# Mutating a minibinder against a DnaB-like helicase

The target is a DnaB-like dsDNA helicase, or possibly a single domain of it.

Target sequence: MRNVQMEMNVAKQRRKLTQLCAEAPPGHQGYIEHLIRLFDRECEAGRPTPAKEFIPMYHEEFGL

Starting minibinder: SNSDKPAYLRGIPEKFVEALAEYARTGDARAIARSMSTREKILFLAAAGKHKLRIDRLAAAGPKSEREREILRKMREVYPLFSDLIEAILTQ

Predicted structure:
């Protein structure tokens, strides 16, 4: 049985990524869509910890 | 070092330039993707995204010199290597 709290946290982080994509400057959508695909793959593999790093790393890398 | 990177690879971390070169040499994108940590995958995706943005911006503005035309040409030429590694990363 999956941890219900972990699934809720994953869903919350995924919603943050989709909102980030919607609000991103022109030309960033492709990268953020790739981040969402990577996030889903990592969660499917049981590695959701990197989710906490996705948005801060995007901001750091693109100078936001 | 910065002096060792050609202008069309400006802003790409050295380890990812090395990864692209290794892929070009071996043809094995999946092996390279498997060797990357999740953090490295995020950073590689960022490097690829910045490269694509630079292509799109230079193309939209229109290159204004022979040097800029050559840079754009080489950036487009190398981008399929980024695309192949991205897909390998995202289908692991």
């Amino acid at each position: 049985m999956r941890n219900v709290q972990m699934e809720m946290n994953v869903a919350k982080q995924r919603r943050k990524l989709t909102q980030l994509c919607a609000e991103a400057p022109p030309g960033h959508q492709g990268y953020i869509e790739h981040l969402i695909r990577l996030f889903d793959r990592e969660c499917e593999a049981g590695r959701p910890t990197p989710a906490k790093e996705f948005i801060p790393m995007y901001h750091e890398e693109f100078g936001l | 070092s910065n002096s060792d990177k050609p202008a069309y690879l400006r802003g790409i971390p050295e380890k990812f330039v090395e990864a692209l070169a290794e892929y070009a040499r071996t043809g094995d994108a999946r092996a390279i993707a498997r060797s990357m940590s999740t953090r490295e995958k995020i950073l590689f995706l960022a490097a690829a995204g910045k490269h694509k943005l630079r292509i799109d911006r230079l193309a939209a503005a229109g290159p204004k010199s022979e040097r800029e035309r050559e840079i754009l040409r080489k950036m487009r030429e190398v981008y399929p290597l980024f695309s192949d590694l991205i897909e390998a990363i995202l289908t692991q």

The site is mostly helical. It offers aromatic and aliphatic surface at target Y31, H34, L35, L38, F54, M57 and F62, along with charges at R37, R41, E42, R47, E53 and E61. The binder meets it with helices 3 and 4.

All structures and changes in binding described here are computational predictions, and none has been checked by measurement. Each trial mutates the binder and is compared with the running best, which at first is the starting design.

## Trial 1: L53F

With L53F in helix 3, the modelled interface deteriorates. Binder L53 rests against target G27, H28 and F62, whereas phenylalanine keeps only G27. The flat, rigid ring probably fits this patch less well than the branched tip of leucine, despite offering more nonpolar surface.

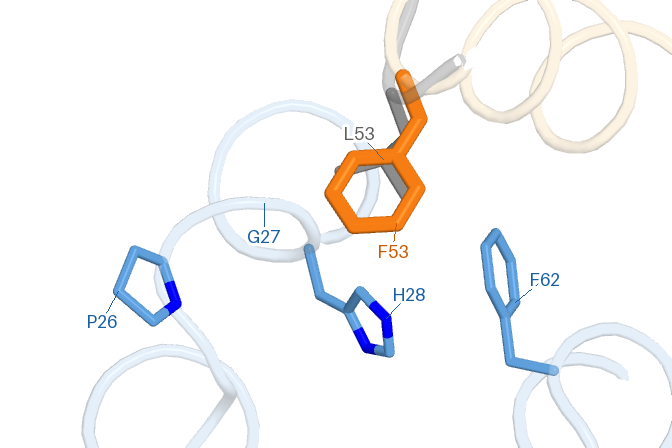
L53F near target G27, H28 and F62, with the old side chain in gray, the new one in orange and target residues in blue. In every panel, a dashed line is a polar contact in that particular model; the text goes by what most predictions agree on, which may be fewer bonds.

## Trial 2: K50R and L53A

K50R and L53A, both in helix 3, are expected to reduce affinity sharply. Binder K50 forms a salt bridge with target E61, hydrogen-bonds to its backbone and lies along E61 and F62. Arginine retains only the salt bridge and the F62 contact, while A53 has no stable partner. Binder A46 gains target F62, but it and L45 both lose target Y31, so the disturbance extends beyond the mutated positions.

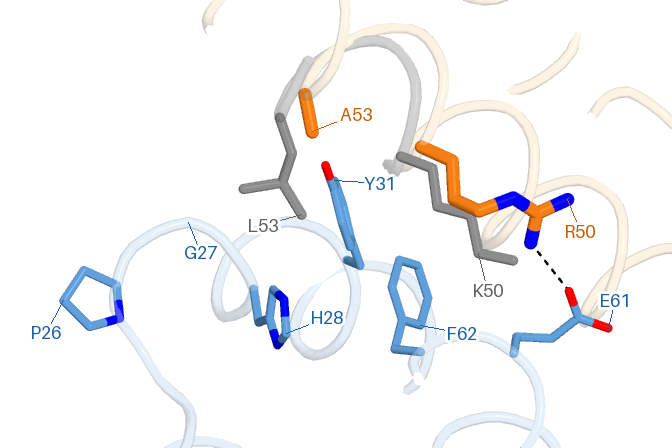
K50R and L53A with target G27, H28, Y31, E61 and F62.

## Trial 3: L45K

The modelled interface deteriorates severely with L45K. Binder L45, in helix 3, sits among target Y31, H34 and L38, and with lysine there the binder can no longer be placed reliably. A likely cause is the cost of taking a charged group out of water and setting it against largely nonpolar surface.

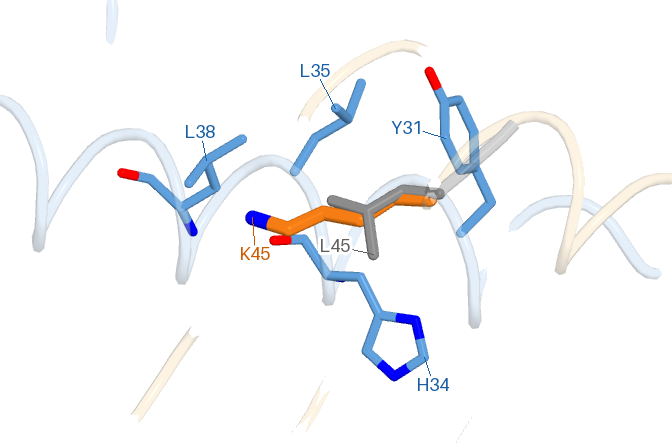
L45K laid onto the earlier design's pose, beside target Y31, H34, L35 and L38.

## Trial 4: A46S and L53A

Pairing A46S with L53A in helix 3 is expected to reduce affinity greatly. Binder A46 touches target Y31 and E61, and serine adds a hydrogen bond to E61 but leaves Y31. A53 exchanges the leucine's packing for a backbone hydrogen bond to target Y31, and binder K50 loses its bond to the target E61 backbone. The new polar contacts apparently cannot repay these losses.

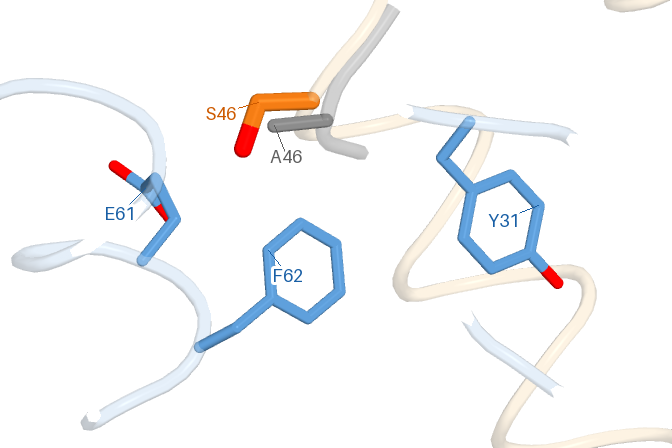
A46S beside target Y31, E61 and F62.

## Trial 5: A46F

A46F makes the modelled interface deteriorate. The ring reaches target L35, M57, Y58, E61 and F62, a much broader surface than alanine covers. However, binder positions 45 and 46 both lose target Y31, and binder L43 loses target E61. The added bulk may win its own contacts by unseating its neighbours.

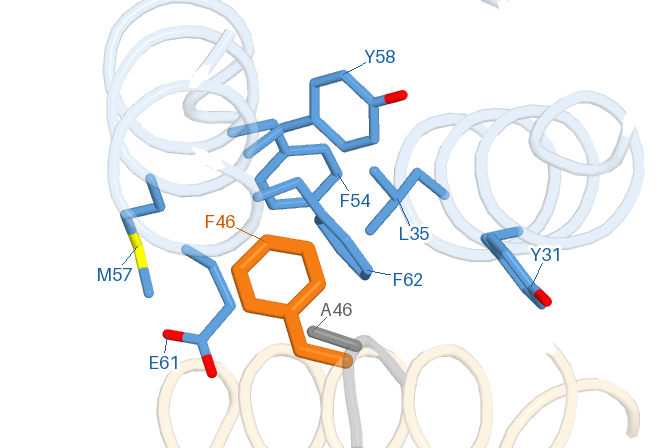
A46F among target Y31, L35, M57, Y58, E61 and F62.

## Trial 6: K50G and E87I

With K50G in helix 3 and E87I in helix 4, the modelled interface deteriorates badly. The mutations remove the side chains that form salt bridges with target E61 and R37, respectively, and no dependable binding arrangement emerges. Glycine also tends to destabilize helices. Lost charge pairing and a looser helix are both plausible causes, and the trial does not separate them.

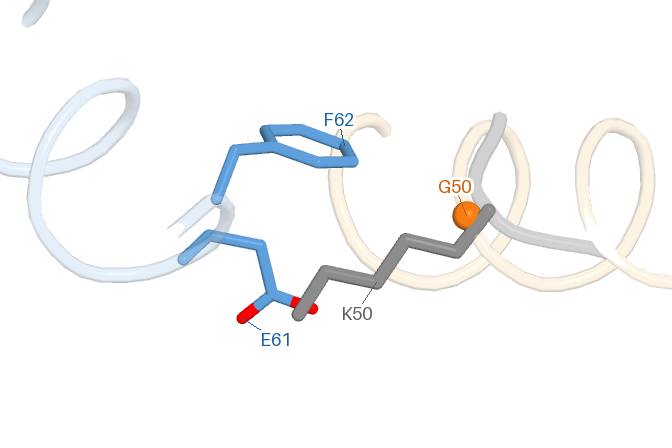
K50G next to target E61 and F62.

## Trial 7: I42W and T91R

I42W in helix 3 and T91R in helix 4 are expected to reduce affinity by a wide margin. Binder I42 contacts target L35, F54 and M57, while tryptophan gives up M57 and extends to target L38, F39 and A51. Nearby packing rearranges, with binder R39 losing target M57 and binder L43 losing target E61. R91 only grazes target R41, which carries the same charge. Crowding or repulsion could be responsible.

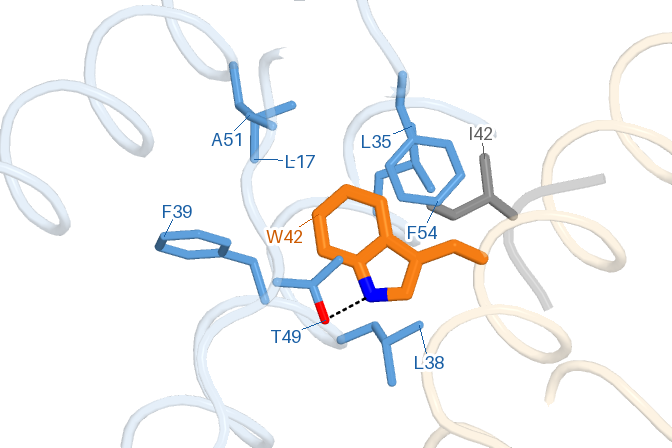
I42W among target L35, L38, F39, A51 and F54.

## Trial 8: I86T and L90K

The helix 4 pair I86T and L90K causes the modelled interface to deteriorate sharply. Binder I86 leans on target H34, and binder L90 on target H34, R37 and L38. The variant's placement is too uncertain for new contacts to be read. Reduced nonpolar surface and a positive charge near target R37 are reasonable suspects.

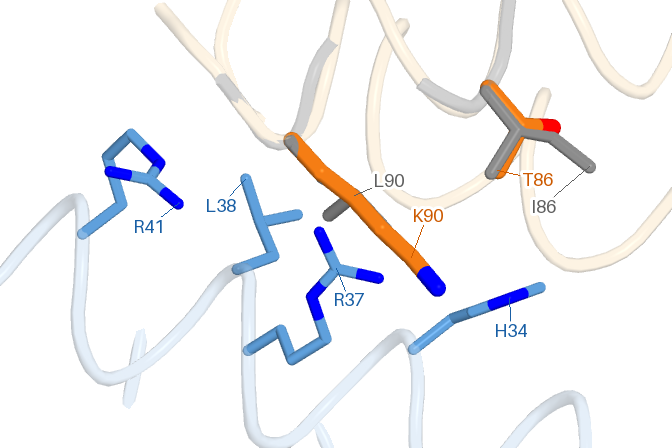
I86T and L90K laid onto the earlier design's pose, with target H34, R37, L38 and R41.

## Trial 9: L53V

L53V is expected to reduce affinity. Valine merely brushes target G27 and misses H28 and F62, which leucine reaches. Since the larger phenylalanine also falls short, this position seems to depend on leucine's length and shape as well as its hydrophobicity.

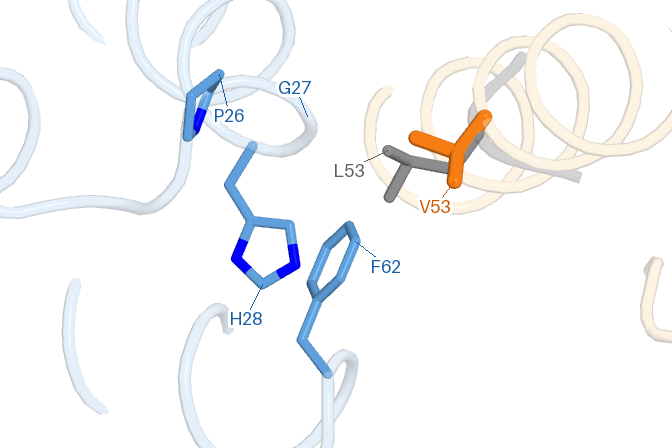
L53V near target P26, G27, H28 and F62.

## Trial 10: K50R

With K50R alone, the modelled interface deteriorates, and the starting design remains the running best. Arginine preserves the salt bridge with target E61, the hydrogen bond to its backbone and the contact with target F62, but loses the packing against E61. Lysine's slimmer end may fit more closely. The setback is smaller than in trial 2, which suggests that L53A adds to the damage there.

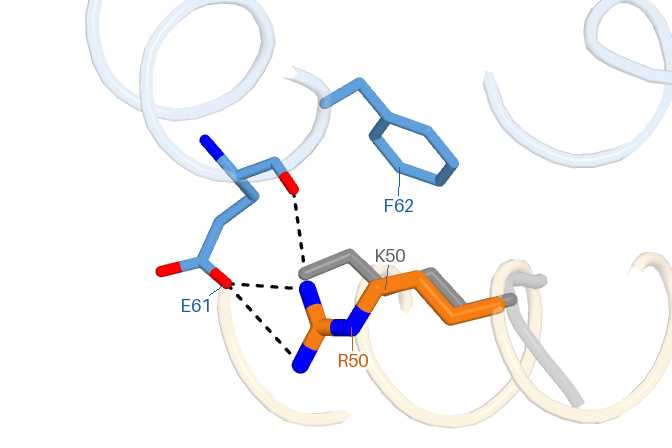
K50R beside target E61 and F62.

## Trial 11: G49H

With G49H in helix 3, the modelled interface improves, and this variant becomes the running best. Binder G49 makes no lasting contact, whereas histidine lies against target G30, Y31 and H34 and hydrogen-bonds to H34. Binder I42 gains a backbone hydrogen bond to target Y31, and binder A46 gains target F62, although binder L53 loses target G27 and F62. The imidazole ring probably helps by filling unused space with a group that can both pack and hydrogen-bond. Replacing glycine may also steady the helix.

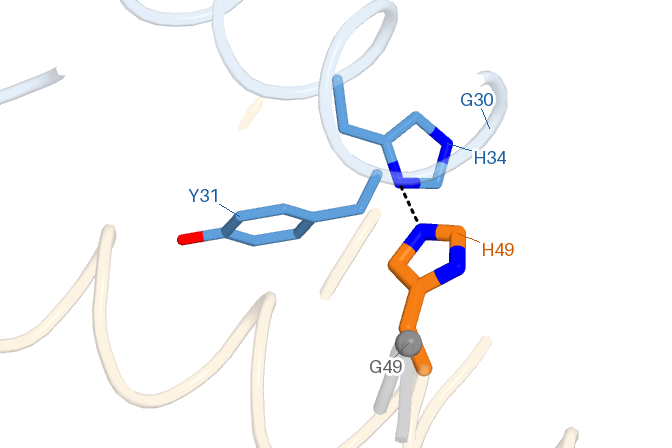
G49H with target G30, Y31 and H34.

## Trial 12: I86R and L90I

Adding I86R and L90I to the G49H design is expected to reduce affinity. Binder R86 still touches target H34, and I90 still touches target H34, R37 and L38. What disappears is the backbone hydrogen bond that L90 makes to target R41 in the running best. Binder H49 also moves from target G30 and H34 to F62 and the G27 backbone, so part of the cost may be indirect.

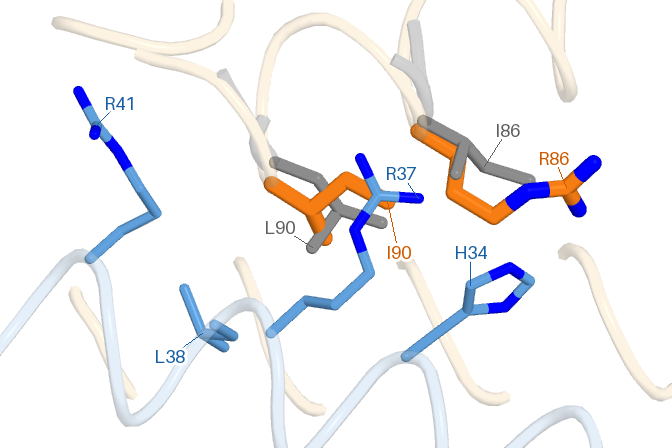
I86R and L90I beside target H34, R37, L38 and R41.

## Trial 13: L90I

The modelled interface deteriorates with L90I by itself. Isoleucine keeps target H34 and R37 but loses L38 and the backbone bond to R41. Binder H49 changes partners just as in trial 12, so that shift does not require I86R. Moving the side chain's branch closer to the backbone may alter how the helices settle around target H34.

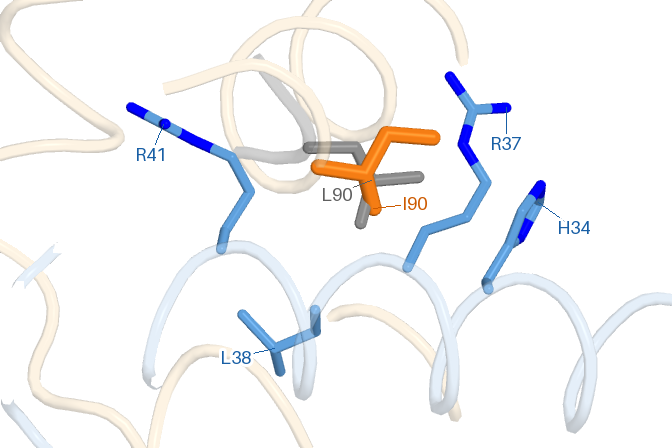
L90I near target H34, R37, L38 and R41.

## Trial 14: L43G and L45Q

L43G and L45Q in helix 3 are expected to reduce affinity heavily. Binder L43 covers target M57 and E61, which glycine hardly reaches. Q45 holds on to target Y31 but not H34 or L38, and binder H49 again leaves target H34. Both mutations remove nonpolar surface, which probably matters, though their separate shares are unknown.

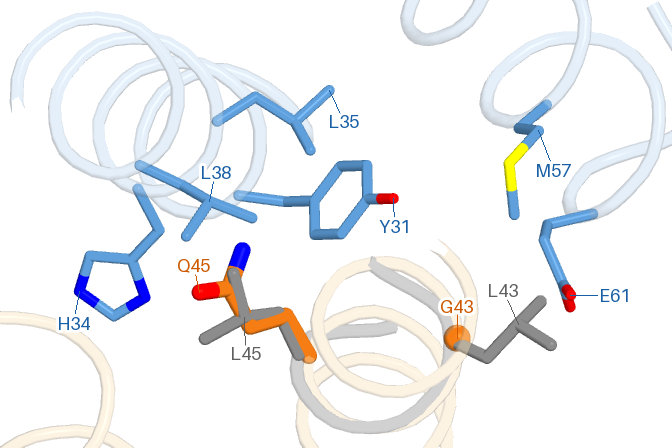
L43G and L45Q with target Y31, H34, L38, M57 and E61.

## Trial 15: L45N

L45N makes the modelled interface deteriorate markedly. Asparagine touches target Y31 and hydrogen-bonds to its backbone and to H34, but lacks leucine's packing against H34 and L38. The hydrogen bonds from binder I42 to target Y31 and from binder H49 to target H34 vanish. Together with L45K, this suggests that position 45 needs a nonpolar side chain, even when a polar one can find partners.

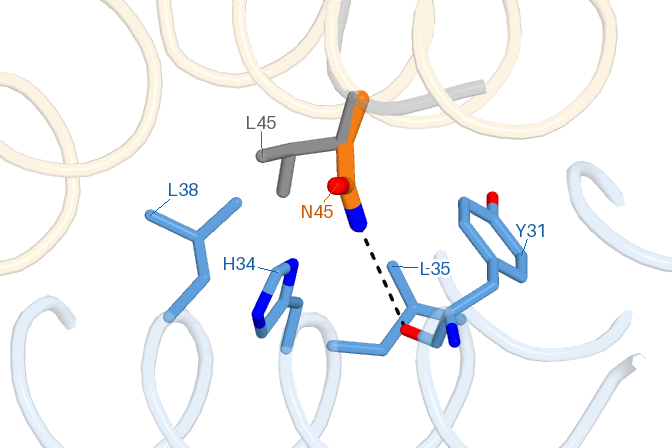
L45N among target Y31, H34, L35 and L38.

## Trial 16: A46V

A46V is expected to reduce affinity steeply. Valine retains target E61 and F62 but loses Y31. Binder I42 also loses its bond to Y31, and binder H49 slips off target G30. Serine, phenylalanine and valine all give up the Y31 contact at this position, so alanine may be what lets helix 3 sit close to that tyrosine.

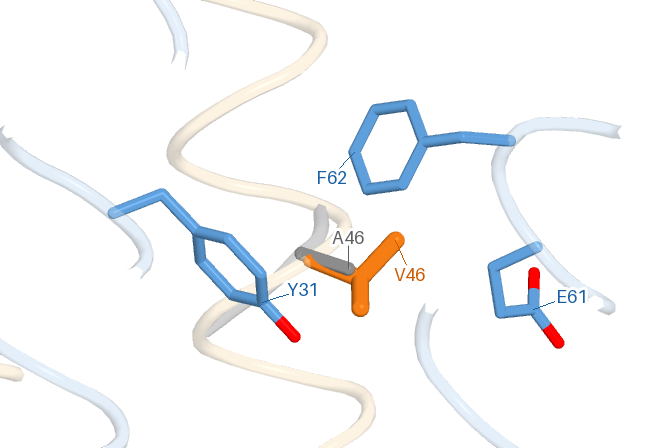
A46V next to target Y31, E61 and F62.

## Trial 17: K41L and A59K

K41L and A59K in helix 3 leave predicted affinity essentially unchanged, and neither is carried forward. In the running best, binder K41 touches target L38 and pairs with E42, but also lies near the positive R47. Leucine keeps the packing and removes both attraction and repulsion, which may roughly cancel. Position 59 makes no steady contact with either side chain. Binder L53 regains target G27 and binder Q92 gains a backbone bond to target R41, without net benefit.

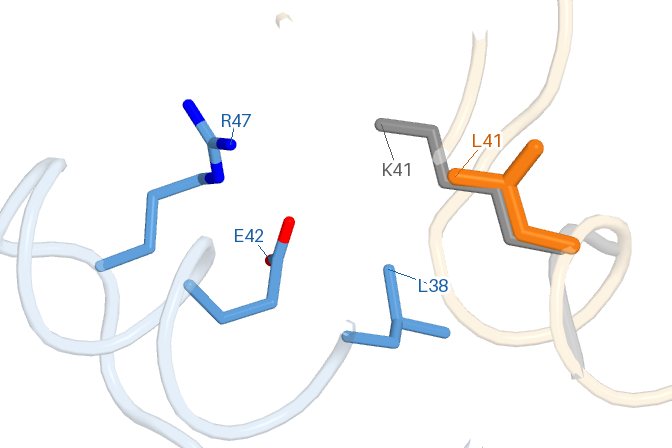
K41L beside target L38, E42 and R47.

## Trial 18: L43T and L45V

Under L43T and L45V, the modelled interface deteriorates. Binder T43 only skims target M57 and E61, while V45 keeps target Y31 and H34 but misses L38. The loss is milder than with glycine and glutamine at these positions, perhaps because valine stays nonpolar and preserves more of the packing.

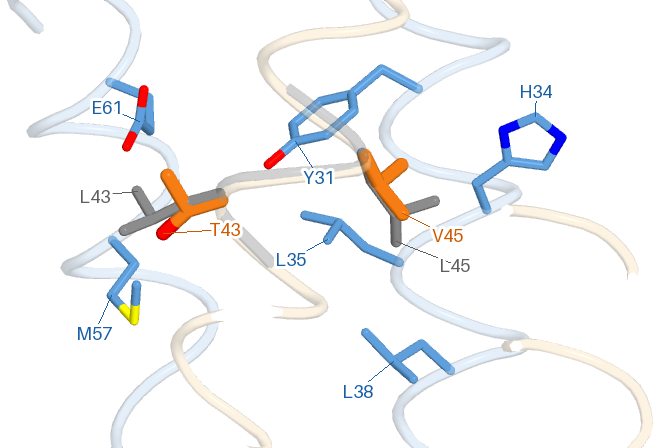
L43T and L45V with target Y31, H34, L38, M57 and E61.

## Trial 19: I42A and A48F

I42A and A48F in helix 3 are expected to enhance affinity, and both join G49H in the running best. Binder A42 loses target L35 but keeps F54, M57 and the backbone bond to Y31. F48, like the alanine it replaces, has no stable target contact. Binder L53 regains target G27, binder A46 loses target F62, and backbone bonding to target R41 passes from binder L90 to T91 and Q92. These contacts do not clearly explain the gain. The binder may seat differently or pack better internally, and neither mutation is tested alone.

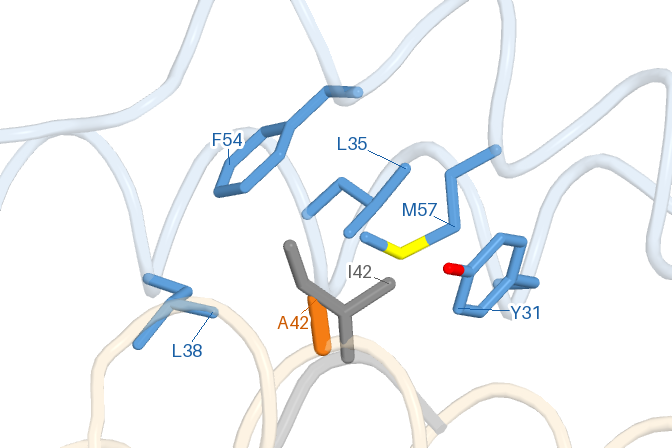
I42A among target Y31, L35, L38, F54 and M57.

## The final design

The overall best carries I42A, A48F and G49H. Its interface is predicted with confidence, and its expected affinity is far above that of the starting design.

Final sequence: SNSDKPAYLRGIPEKFVEALAEYARTGDARAIARSMSTREKALFLAAFHKHKLRIDRLAAAGPKSEREREILRKMREVYPLFSDLIEAILTQ

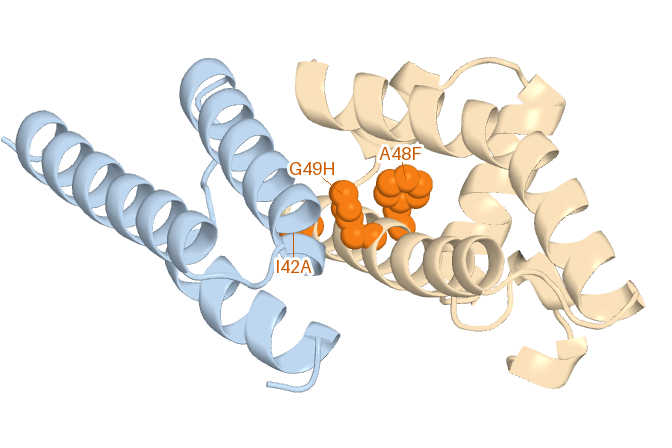
The whole final complex, with the target in pale blue, the binder in pale orange and the side chains that differ from the start as orange spheres.

## What this target wants from a binder

The predictions favor a helix 3 that fits closely against target Y31 and H34. That means a nonpolar leucine at binder position 45, a small alanine at 46, and a histidine at 49 that can pack and hydrogen-bond. Lysine at 50 suits target E61 better than arginine does, and leucine at 53 suits target G27 and F62. On helix 4, leucine at 90 is favored against target H34, R37 and L38.

Binder L43 and I86 also appear worth keeping, although they are changed only in paired mutations. Alanine at 42 is favored in combination with phenylalanine at 48, while position 41 seems to tolerate either lysine or leucine.

The predictions argue against charged or polar side chains at 45, anything larger than alanine at 46, and shorter or aromatic replacements at 53. Even conservative swaps at 50 and 90 carry a predicted cost, and new contacts can fail to help when they displace existing packing around target Y31 and H34.